# Reading a nanobody interface, mutation by mutation

The target is a putative redox protein, a regulator of disulfide bond formation, from *Desulfomonile tiedjei*; the sequence may cover only one domain of it. The binder is a nanobody, and both chains are numbered sequentially from their first residue.

Target sequence: MDKAGLTALKPKRVIDARWTPCPGPLLEAKDGIGHLKEGDVLEIRSHDPGAPGDISAWARKTGHEFLGFITSQGCDRIFIRKKNHL

Starting binder sequence: QVQLQESGGGTVQPGGSLKLSCSAAPEISRNIAFAGWFRQAPGQEREFVAGIHVPLDFIYYADSVKGRFTISRDNAMNAVYLQMNSVKAEDTAVYYCAARVRLPLDEPGESPPYWGQGTQVTVSS

Backbone model:
């Protein structure tokens, strides 16, 4: 998804994980996605440059949709759509 | 309004021990999802020390304190602790507690952390 599409998203939940290093942002994504319904979007905010890659890999392995991330002023806004109702 | 309050700071000799506590208002303490300790020495950026992710039961530490410090939580006291052992001069800093609380399951919104006001730890001979 391109930057314009990501900016237009309306996340059901936003978790500020900028205060913690890895694996904090990933832990927040794992926990946060469990509280959402299929189709809901979770936004994780992180300063740790490893977080987008870690969360992307986790989302692929668990069947959630990694929508992408936006980087601005050293802060990443990472977007995941809840999937996988297995 | 004070959401988190650190206590237990003070002066300790090198090699000594000190235990820090972080207490929260009851509404906050019942809903802690992720708690951590941070520290800041004069002229330095605030740095991560230890974290505990409560739902996932995951604890991790900065390399500089691994093996010397222990983060823990007491459900009965609704408190988070930092046990500091084998302290060094470089551990001198203001220590901050931070915590993210979970929102109600069906409530949308942003879930930022709360921060305490800090407690001074001074390691001196």
């Amino acid at each position: 998804m391109d930057k314009a599409g990501l900016t237009a998203l309306k996340p059901k939940r936003v978790i500020d994980a900028r205060w913690t290093p890895c694996p904090g942002p990933l832990l927040e994504a794992k926990d946060g996605i469990g509280h959402l319904k299929e189709g809901d979007v979770l936004e994780i905010r992180s300063h740790d440059p490893g977080a987008p890659g870690d969360i992307s890999a986790w989302a692929r392995k668990t069947g959630h949709e990694f929508l992408g991330f936006i980087t601005s002023q050293g802060c990443d806004r990472i977007f995941i759509r809840k999937k996988n109702h297995l | 309004q004070v959401q988190l309050q650190e206590s237990g700071g003070g002066t300790v000799q090198p090699g000594g021990s000190l235990k820090l506590s972080c207490s929260a208002a009851p509404e906050i303490s019942r809903n802690i999802a992720f708690a951590g300790w941070f520290r800041q020495a004069p002229g330095q950026e605030r740095e991560f020390v230890a974290g505990i992710h409560v739902p996932l039961d995951f604890i991790y530490y900065a390399d500089s304190v691994k093996g010397r410090f222990t983060i823990s939580r007491d459900n009965a006291m609704n408190a988070v602790y930092l046990q500091m052992n084998s302290v060094k001069a470089e551990d001198t800093a203001v220590y901050y507690c931070a915590a993210r609380v979970r929102l109600p399951l069906d409530e949308p919104g942003e879930s930022p952390p709360y921060w305490g006001q800090g407690t001074q730890v001074t390691v001196s001979s």

Everything here is computed, not measured: the structures are models, and each mutant's effect comes from comparing its modelled interface with that of the best design so far, the baseline.

In the starting model, the binder sits over target loop residues W19 to P23, the helix carrying E28 and D31, and the strand beginning at R13. From CDR1, F34 packs on W19, T20, G24 and E28. From CDR2, F58 covers P23 and L27, while H53 hydrogen-bonds to E28. In CDR3, R100 forms a salt bridge with E28, and E110 pairs with R45 but lies close to the like-charged D16.

## 1. F34S/G109I/S111D

Mutant: F34S/G109I/S111D; predicted classification: affinity-enhancing. In CDR1, F34 packs on W19, T20, G24 and E28; S34 keeps W19 and hydrogen-bonds to E28. In CDR3, G109 only grazes V14, whereas I109 packs on it, and D111 makes no steady contact. Y60 loses two hydrogen bonds, but P108 and E110 gain backbone pairing with V14. A small polar residue may suit the spot beside E28, though the three mutations are not separated. All three enter the baseline.

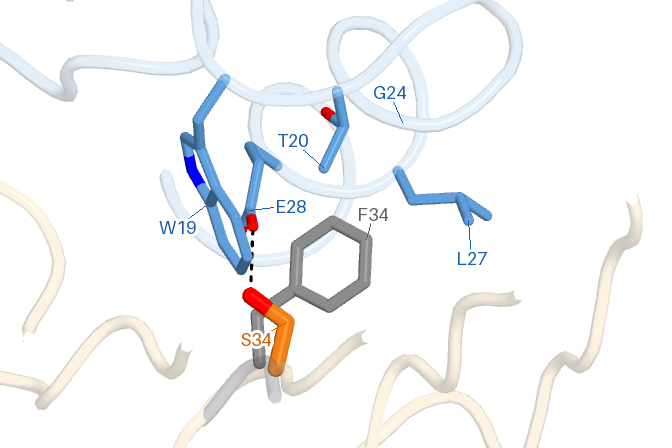
Close-up of F34S near target residues W19, T20, G24, L27 and E28, with the old side chain gray, the new one orange and the target's residues blue. These views use one predicted model apiece and draw its polar contacts as dashes; only those that persist from model to model count as bonds in the text.

## 2. L105V/E107W/P112N

L105V/E107W/P112N is predicted to render the binder less potent at binding the target. All three positions are in CDR3. L105 lightly touches K12, R13, H35 and L36; V105 reaches only R13. E107 gives up a backbone hydrogen bond to R13, and W107 merely brushes K12. N112 stays near D16, much as P112 does. Elsewhere, the backbone pairing of P108 and E110 with V14 disappears, which may outweigh a new E110 salt bridge with R45. The baseline stays as it was.

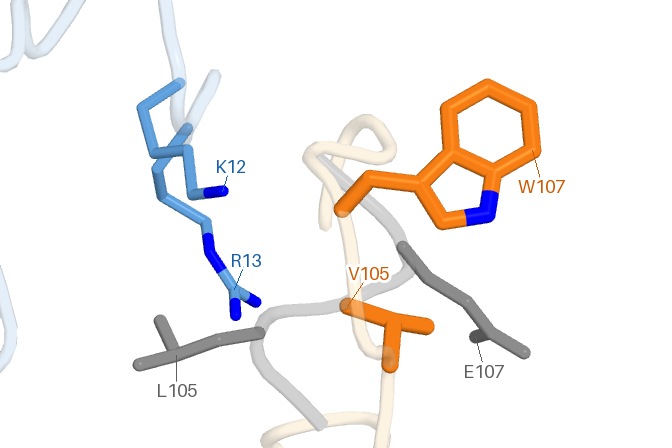
Close-up of L105V and E107W near target residues K12 and R13, with the old binder laid onto the new pose.

## 3. P55E/Y60R/R100N

The short version for P55E/Y60R/R100N: likely much worse binding. In the baseline, P55 in CDR2 packs on D31, and its neighbor Y60 packs on P23, G24 and L27. R100 in CDR3 packs on I15, W19 and E28 and forms salt bridges with both E28 and D31. The model cannot place the three new side chains reliably, so their contacts explain nothing. One inference is that neutral N100 cannot replace arginine's charge beside two acids. None of these mutations is kept.

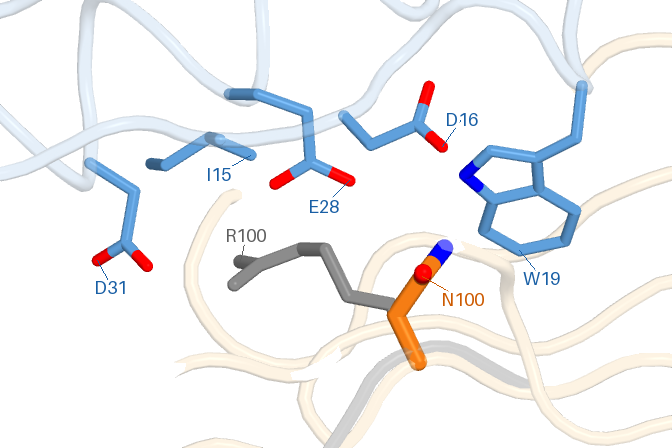
Close-up of R100N near target residues I15, D16, W19, E28 and D31, with the mutant laid onto the earlier design's pose.

## 4. P55F/R100Q/R102T

In comparison to the baseline, the binder carrying P55F/R100Q/R102T shows a predicted loss of affinity for the target. In CDR2, F55 only grazes D31, where P55 packs. In CDR3, Q100 hydrogen-bonds to W19 and the backbone of D16, but the salt bridges to E28 and D31 are gone. R102 also pairs with D31, while T102 finds no steady partner. Losing two positive charges beside an acidic patch plausibly costs more than the new hydrogen bonds return. The baseline is unchanged.

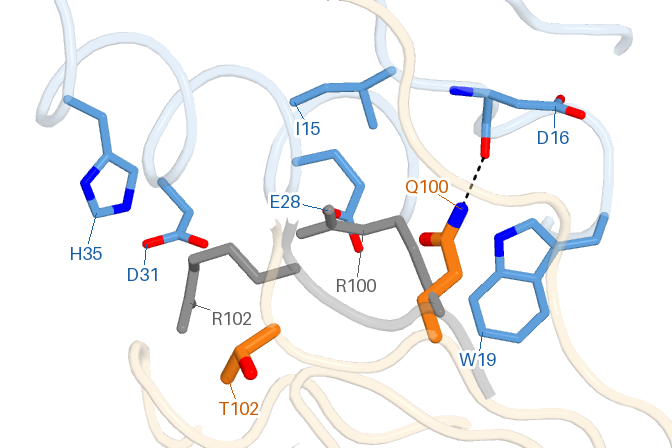
Close-up of R100Q and R102T near target residues I15, D16, W19, E28, D31 and H35.

## 5. A35M/I109F/P113Y

Mutant: A35M/I109F/P113Y; predicted classification: strongly affinity-reducing. A35 in CDR1 brushes W19, and M35 holds no steady contact. In CDR3, I109 packs on V14; F109 packs on R13 instead and pairs with V14 through its backbone. P113 packs on W19, but Y113 moves to D16, packing there and hydrogen-bonding to its backbone. A98 also leaves W19. Reduced cover over this large aromatic residue may contribute, but the contacts don't single out a culprit. The baseline carries on without these mutations.

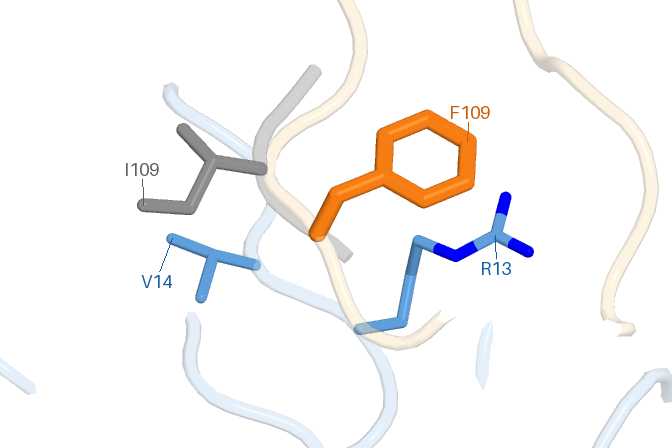
Close-up of I109F near target residues R13 and V14.

## 6. P108Y/I109G/P113I

P108Y/I109G/P113I is predicted to render the binder more potent at binding the target. All three lie in CDR3. P108 pairs with V14 through its backbone; Y108 instead packs on K10, P11 and K12. G109 gives up isoleucine's packing on V14 but gains backbone hydrogen bonds with K12 and V14. I113 keeps P113's contact with W19 and adds D16. Tyrosine's broad ring may suit the K10 to K12 loop, although the gain belongs to the set. The new baseline has Y108, G109 and I113.

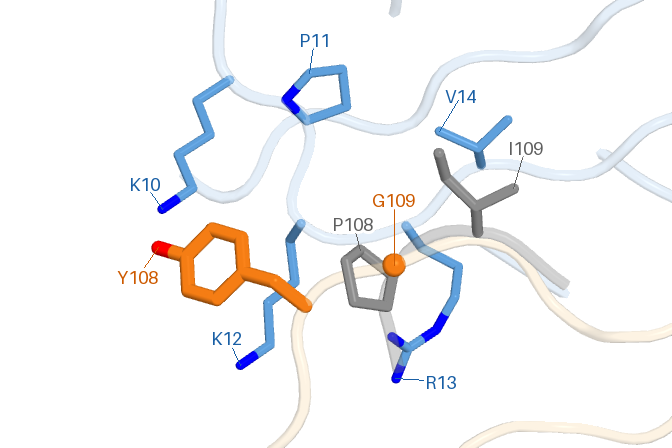
Close-up of P108Y and I109G near target residues K10, P11, K12, R13 and V14.

## 7. S34R/F58W/L103R

The short version for S34R/F58W/L103R: likely much worse binding. In the baseline, S34 in CDR1 packs on W19 and hydrogen-bonds to E28, F58 in CDR2 packs on L27, and L103 in CDR3 packs on R13. None of the replacements is placed with confidence, so there are no new contacts to interpret. Like charges offer a tentative reason: R103 would bring a second arginine toward the target's R13. The baseline keeps S34, F58 and L103.

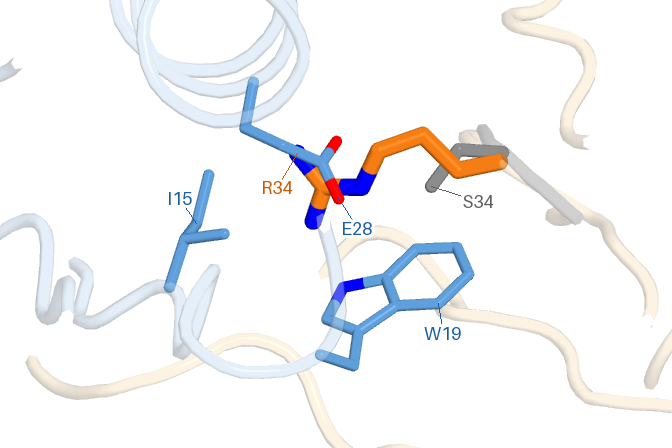
Close-up of S34R near target residues I15, W19 and E28, with the mutant laid onto the earlier design's pose.

## 8. S34F/Y108P/D111S

In comparison to the baseline, the binder carrying S34F/Y108P/D111S shows a large predicted loss of affinity for the target. Each mutation restores a starting residue. F34 in CDR1 packs on T20 but loses W19 and the hydrogen bond to E28. In CDR3, P108 retains only K12 of Y108's three partners. D111 packs on R13 and forms a salt bridge with it; S111 keeps just the backbone pairing with V14. The missing negative charge opposite R13 is a likely contributor. The baseline remains in place.

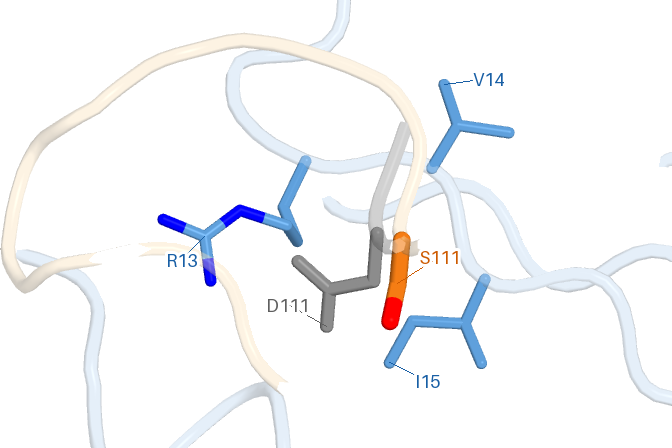
Close-up of D111S near target residues R13, V14 and I15.

## 9. R100K/R102K/L103F

Mutant: R100K/R102K/L103F; predicted classification: strongly affinity-reducing. These are CDR3 mutations, and two preserve charge. K100 still pairs with E28, and gains W19 and the backbone of D16, but loses the salt bridge to D31. K102 keeps D31, drops H35 and comes close to the like-charged R13. F103 loses L103's packing on R13. Positive charge alone therefore seems insufficient, perhaps because arginine's larger charged group engages more partners. The baseline keeps both arginines and L103.

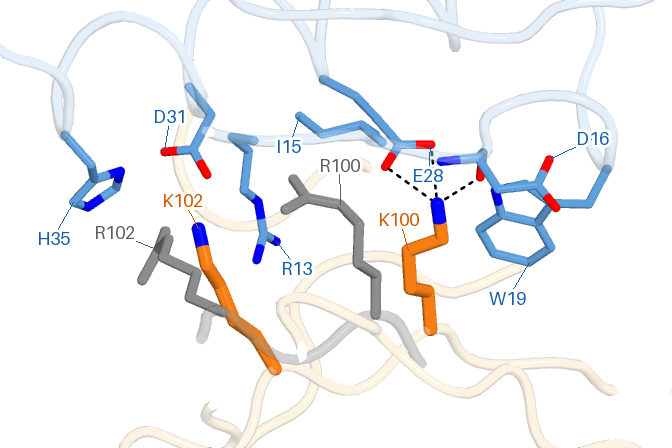
Close-up of R100K and R102K near target residues R13, I15, D16, W19, E28, D31 and H35.

## 10. R100P/Y108A/D111N

R100P/Y108A/D111N is predicted to render the binder far less potent at binding the target. Again, all three are in CDR3. P100 packs on W19 but has neither of R100's salt bridges, to E28 and D31. A108 loses Y108's packing on K10, P11 and K12. N111 only skims V14 and D16, without D111's salt bridge to R13. The whole pose shifts as well. Removing charge at both 100 and 111 probably weakens the hold, but the shares can't be divided. The baseline does not change.

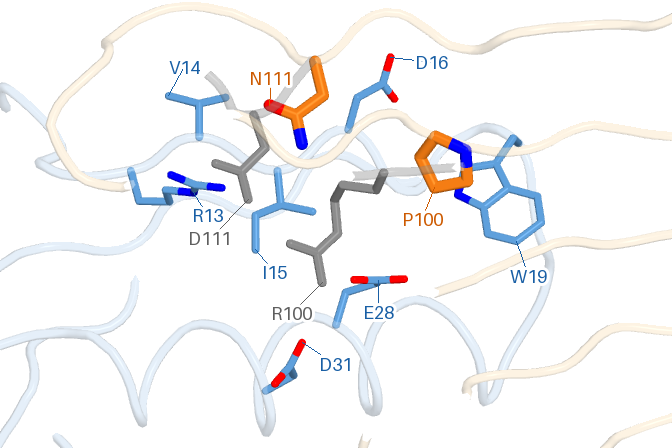
Close-up of R100P and D111N near target residues R13, V14, I15, D16, W19, E28 and D31.

## 11. P55K/Y60E/L105P

The short version for P55K/Y60E/L105P: likely better binding. In CDR2, P55 has no steady contact in the current baseline, while K55 lightly touches D31 and H35. Y60 packs on P21, P23, G24 and L27; E60 keeps only P21 but hydrogen-bonds to T20. In CDR3, P105 retains the backbone hydrogen bond to K12 and loses L105's packing on H35. H53 now also reaches W19 and T20. Lysine's positive charge may suit the neighborhood of D31, though the contact is light. All three mutations join the baseline.

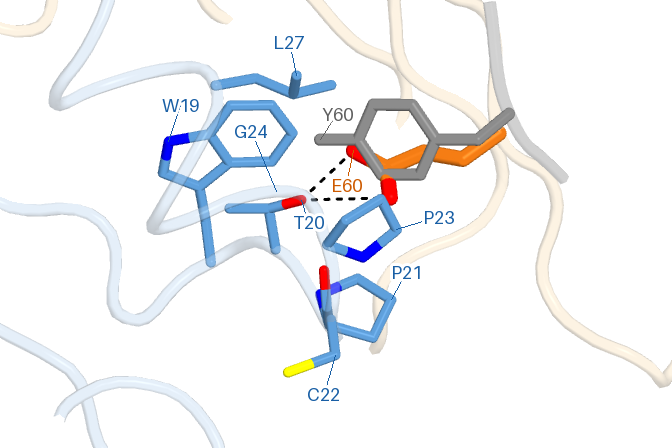
Close-up of Y60E near target residues W19, T20, P21, C22, P23, G24 and L27.

## 12. S34F/R102T/G109D

In comparison to the baseline, the binder carrying S34F/R102T/G109D shows a large predicted loss of affinity for the target. S34 in CDR1 has its W19 packing and E28 hydrogen bond. In CDR3, R102 forms a salt bridge with D31 and packs on H35, and G109 pairs with K12 and V14 through its backbone. The new side chains have no dependable placement. T102 does lack the charge needed to pair with D31, which may be part of the cause. The baseline stands.

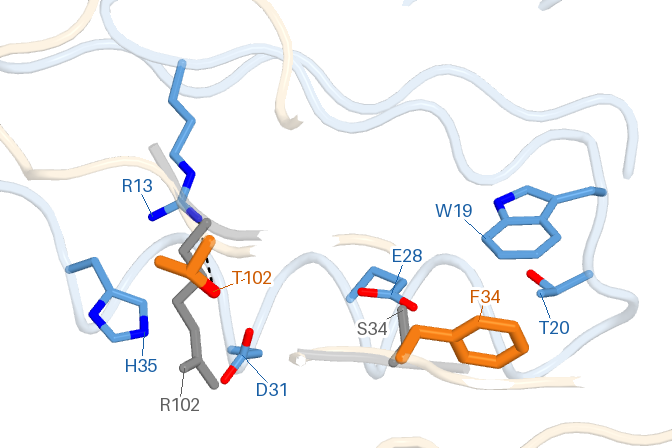
Close-up of S34F and R102T near target residues R13, W19, T20, E28, D31 and H35.

## 13. S34K/H53S/G109E

Mutant: S34K/H53S/G109E; predicted classification: strongly affinity-reducing. Besides the S34 and G109 contacts just described, this mutant alters H53 in CDR2, which packs on W19, T20, G24, L27 and E28 and hydrogen-bonds to E28. The model offers no trustworthy position for K34, S53 or E109. Serine is much smaller than histidine, so it probably can't cover the same five residues. The baseline retains S34, H53 and G109.

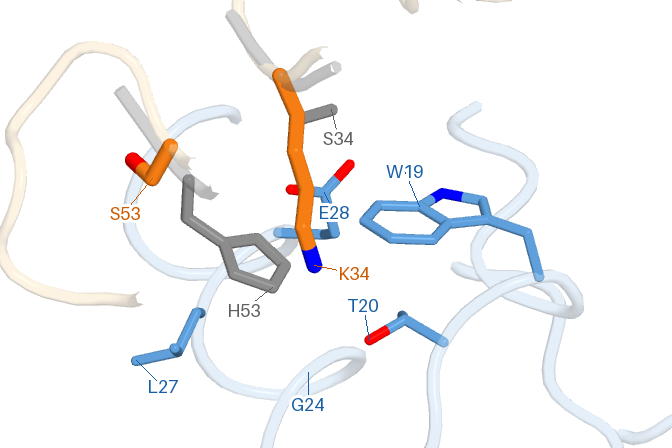
Close-up of S34K and H53S near target residues W19, T20, G24, L27 and E28, with the mutant laid onto the earlier design's pose.

## 14. L56D/E60L/D111V

L56D/E60L/D111V is predicted to render the binder far less potent at binding the target. In CDR2, L56 packs on L27, but D56 hardly meets it. L60 exchanges E60's hydrogen bond to T20 and packing on P21 for packing on P23. In CDR3, V111 keeps the backbone pairing with V14 and adds I15, yet loses D111's salt bridge to R13. A charged D56 is a plausible mismatch for greasy L27, but the three effects are entangled. The baseline is retained.

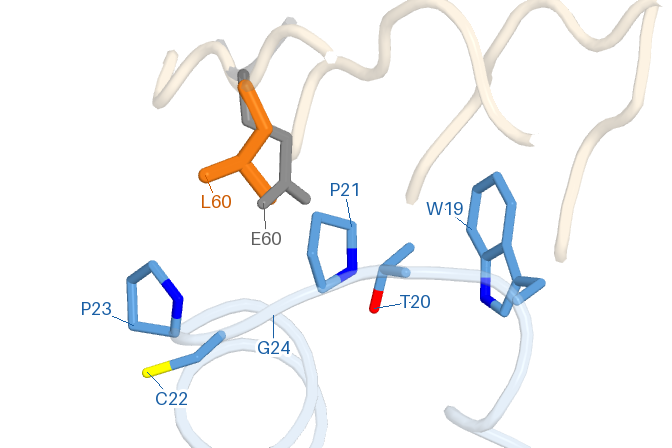
Close-up of E60L near target residues W19, T20, P21, C22, P23 and G24.

## 15. S34Y/F58Y/R100Y

The short version for S34Y/F58Y/R100Y: likely much worse binding. Y34 in CDR1 packs on T20 and loses both W19 and the hydrogen bond to E28. Y58 in CDR2 still packs on P23 and L27, as F58 does. In CDR3, Y100 packs on D16 and W19 and hydrogen-bonds to D16's backbone, but can't form R100's salt bridges. R102 picks up E28, apparently without making good the missing charge. The baseline is not replaced.

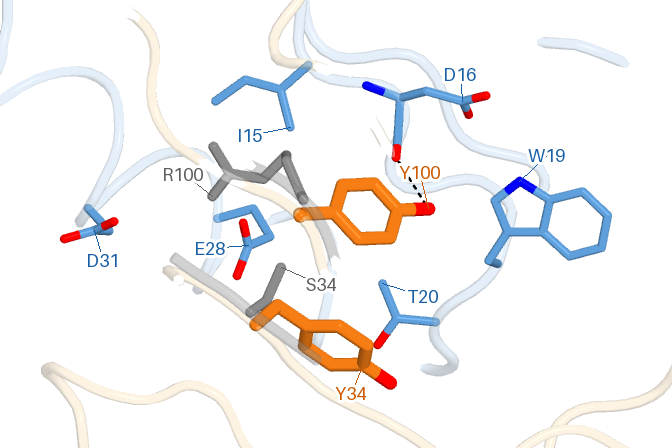
Close-up of R100Y and S34Y near target residues I15, D16, W19, T20, E28 and D31.

## 16. A33Q/S34L/G51A

In comparison to the baseline, the binder carrying A33Q/S34L/G51A shows a predicted loss of affinity for the target. In CDR1, Q33 grazes D31 just as A33 does, while L34 packs on W19 and P23 but loses the hydrogen bond to E28. In CDR2, a faint contact moves from W19 at G51 to C22 at A51. F48 and H53 both leave W19. Nonpolar L34 cannot replace serine's hydrogen bond, a likely part of the loss. The baseline stays put.

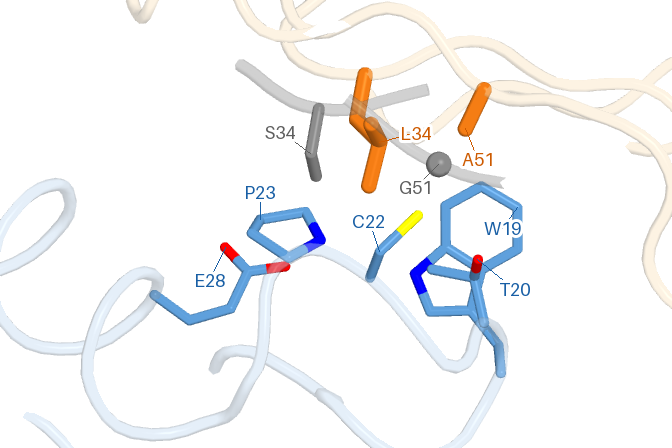
Close-up of S34L and G51A near target residues W19, T20, C22, P23 and E28.

## The final design

The best design overall is the mutant from section 11, carrying the mutations accumulated in sections 1, 6 and 11. It is predicted to bind far better than the starting design, and its modelled interface is confident.

Final binder sequence: QVQLQESGGGTVQPGGSLKLSCSAAPEISRNIASAGWFRQAPGQEREFVAGIHVKLDFIEYADSVKGRFTISRDNAMNAVYLQMNSVKAEDTAVYYCAARVRLPPDEYGEDPIYWGQGTQVTVSS

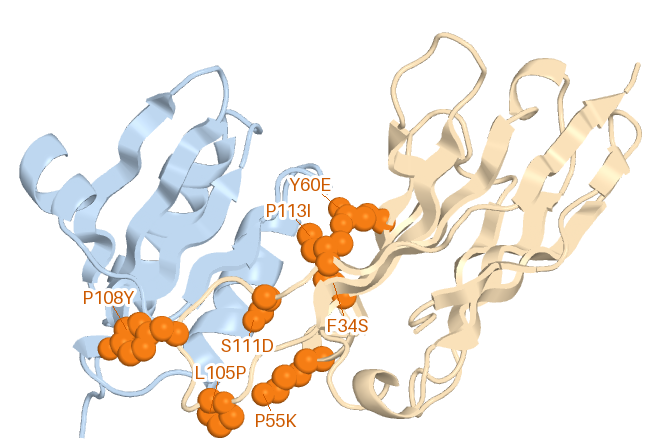
The whole final complex, with the target pale blue, the binder pale orange and the side chains that differ from the start shown as orange spheres.

## What this target wants from a binder

The predictions favor positive charge facing the helix acids E28 and D31, specifically arginine at 100 and 102. Every replacement tried at either position sits in a losing mutant, including lysine, although never alone. Opposite R13, they favor an acid at 111: serine, asparagine and valine all accompany large losses.

At 34, near W19 and E28, small, polar serine is favored over phenylalanine, tyrosine, leucine, lysine and arginine. H53, L56 and F58 cover the loop and L27; the few substitutions tried there all coincide with large losses. At 60, glutamate fares better than tyrosine, while arginine and leucine appear only in losing sets. Lysine is the favored choice at 55, over glutamate and phenylalanine.

Along K10 to V14, the CDR3 loop seems to need tyrosine at 108 and backbone pairing around 109. Glycine fits there, though isoleucine also appeared in an improved mutant. L103 is best left alone. The main things to avoid are losing charge beside E28, D31 or R13, and putting bulk at 34. Because mutations always came in threes, these remain predicted preferences, not isolated effects.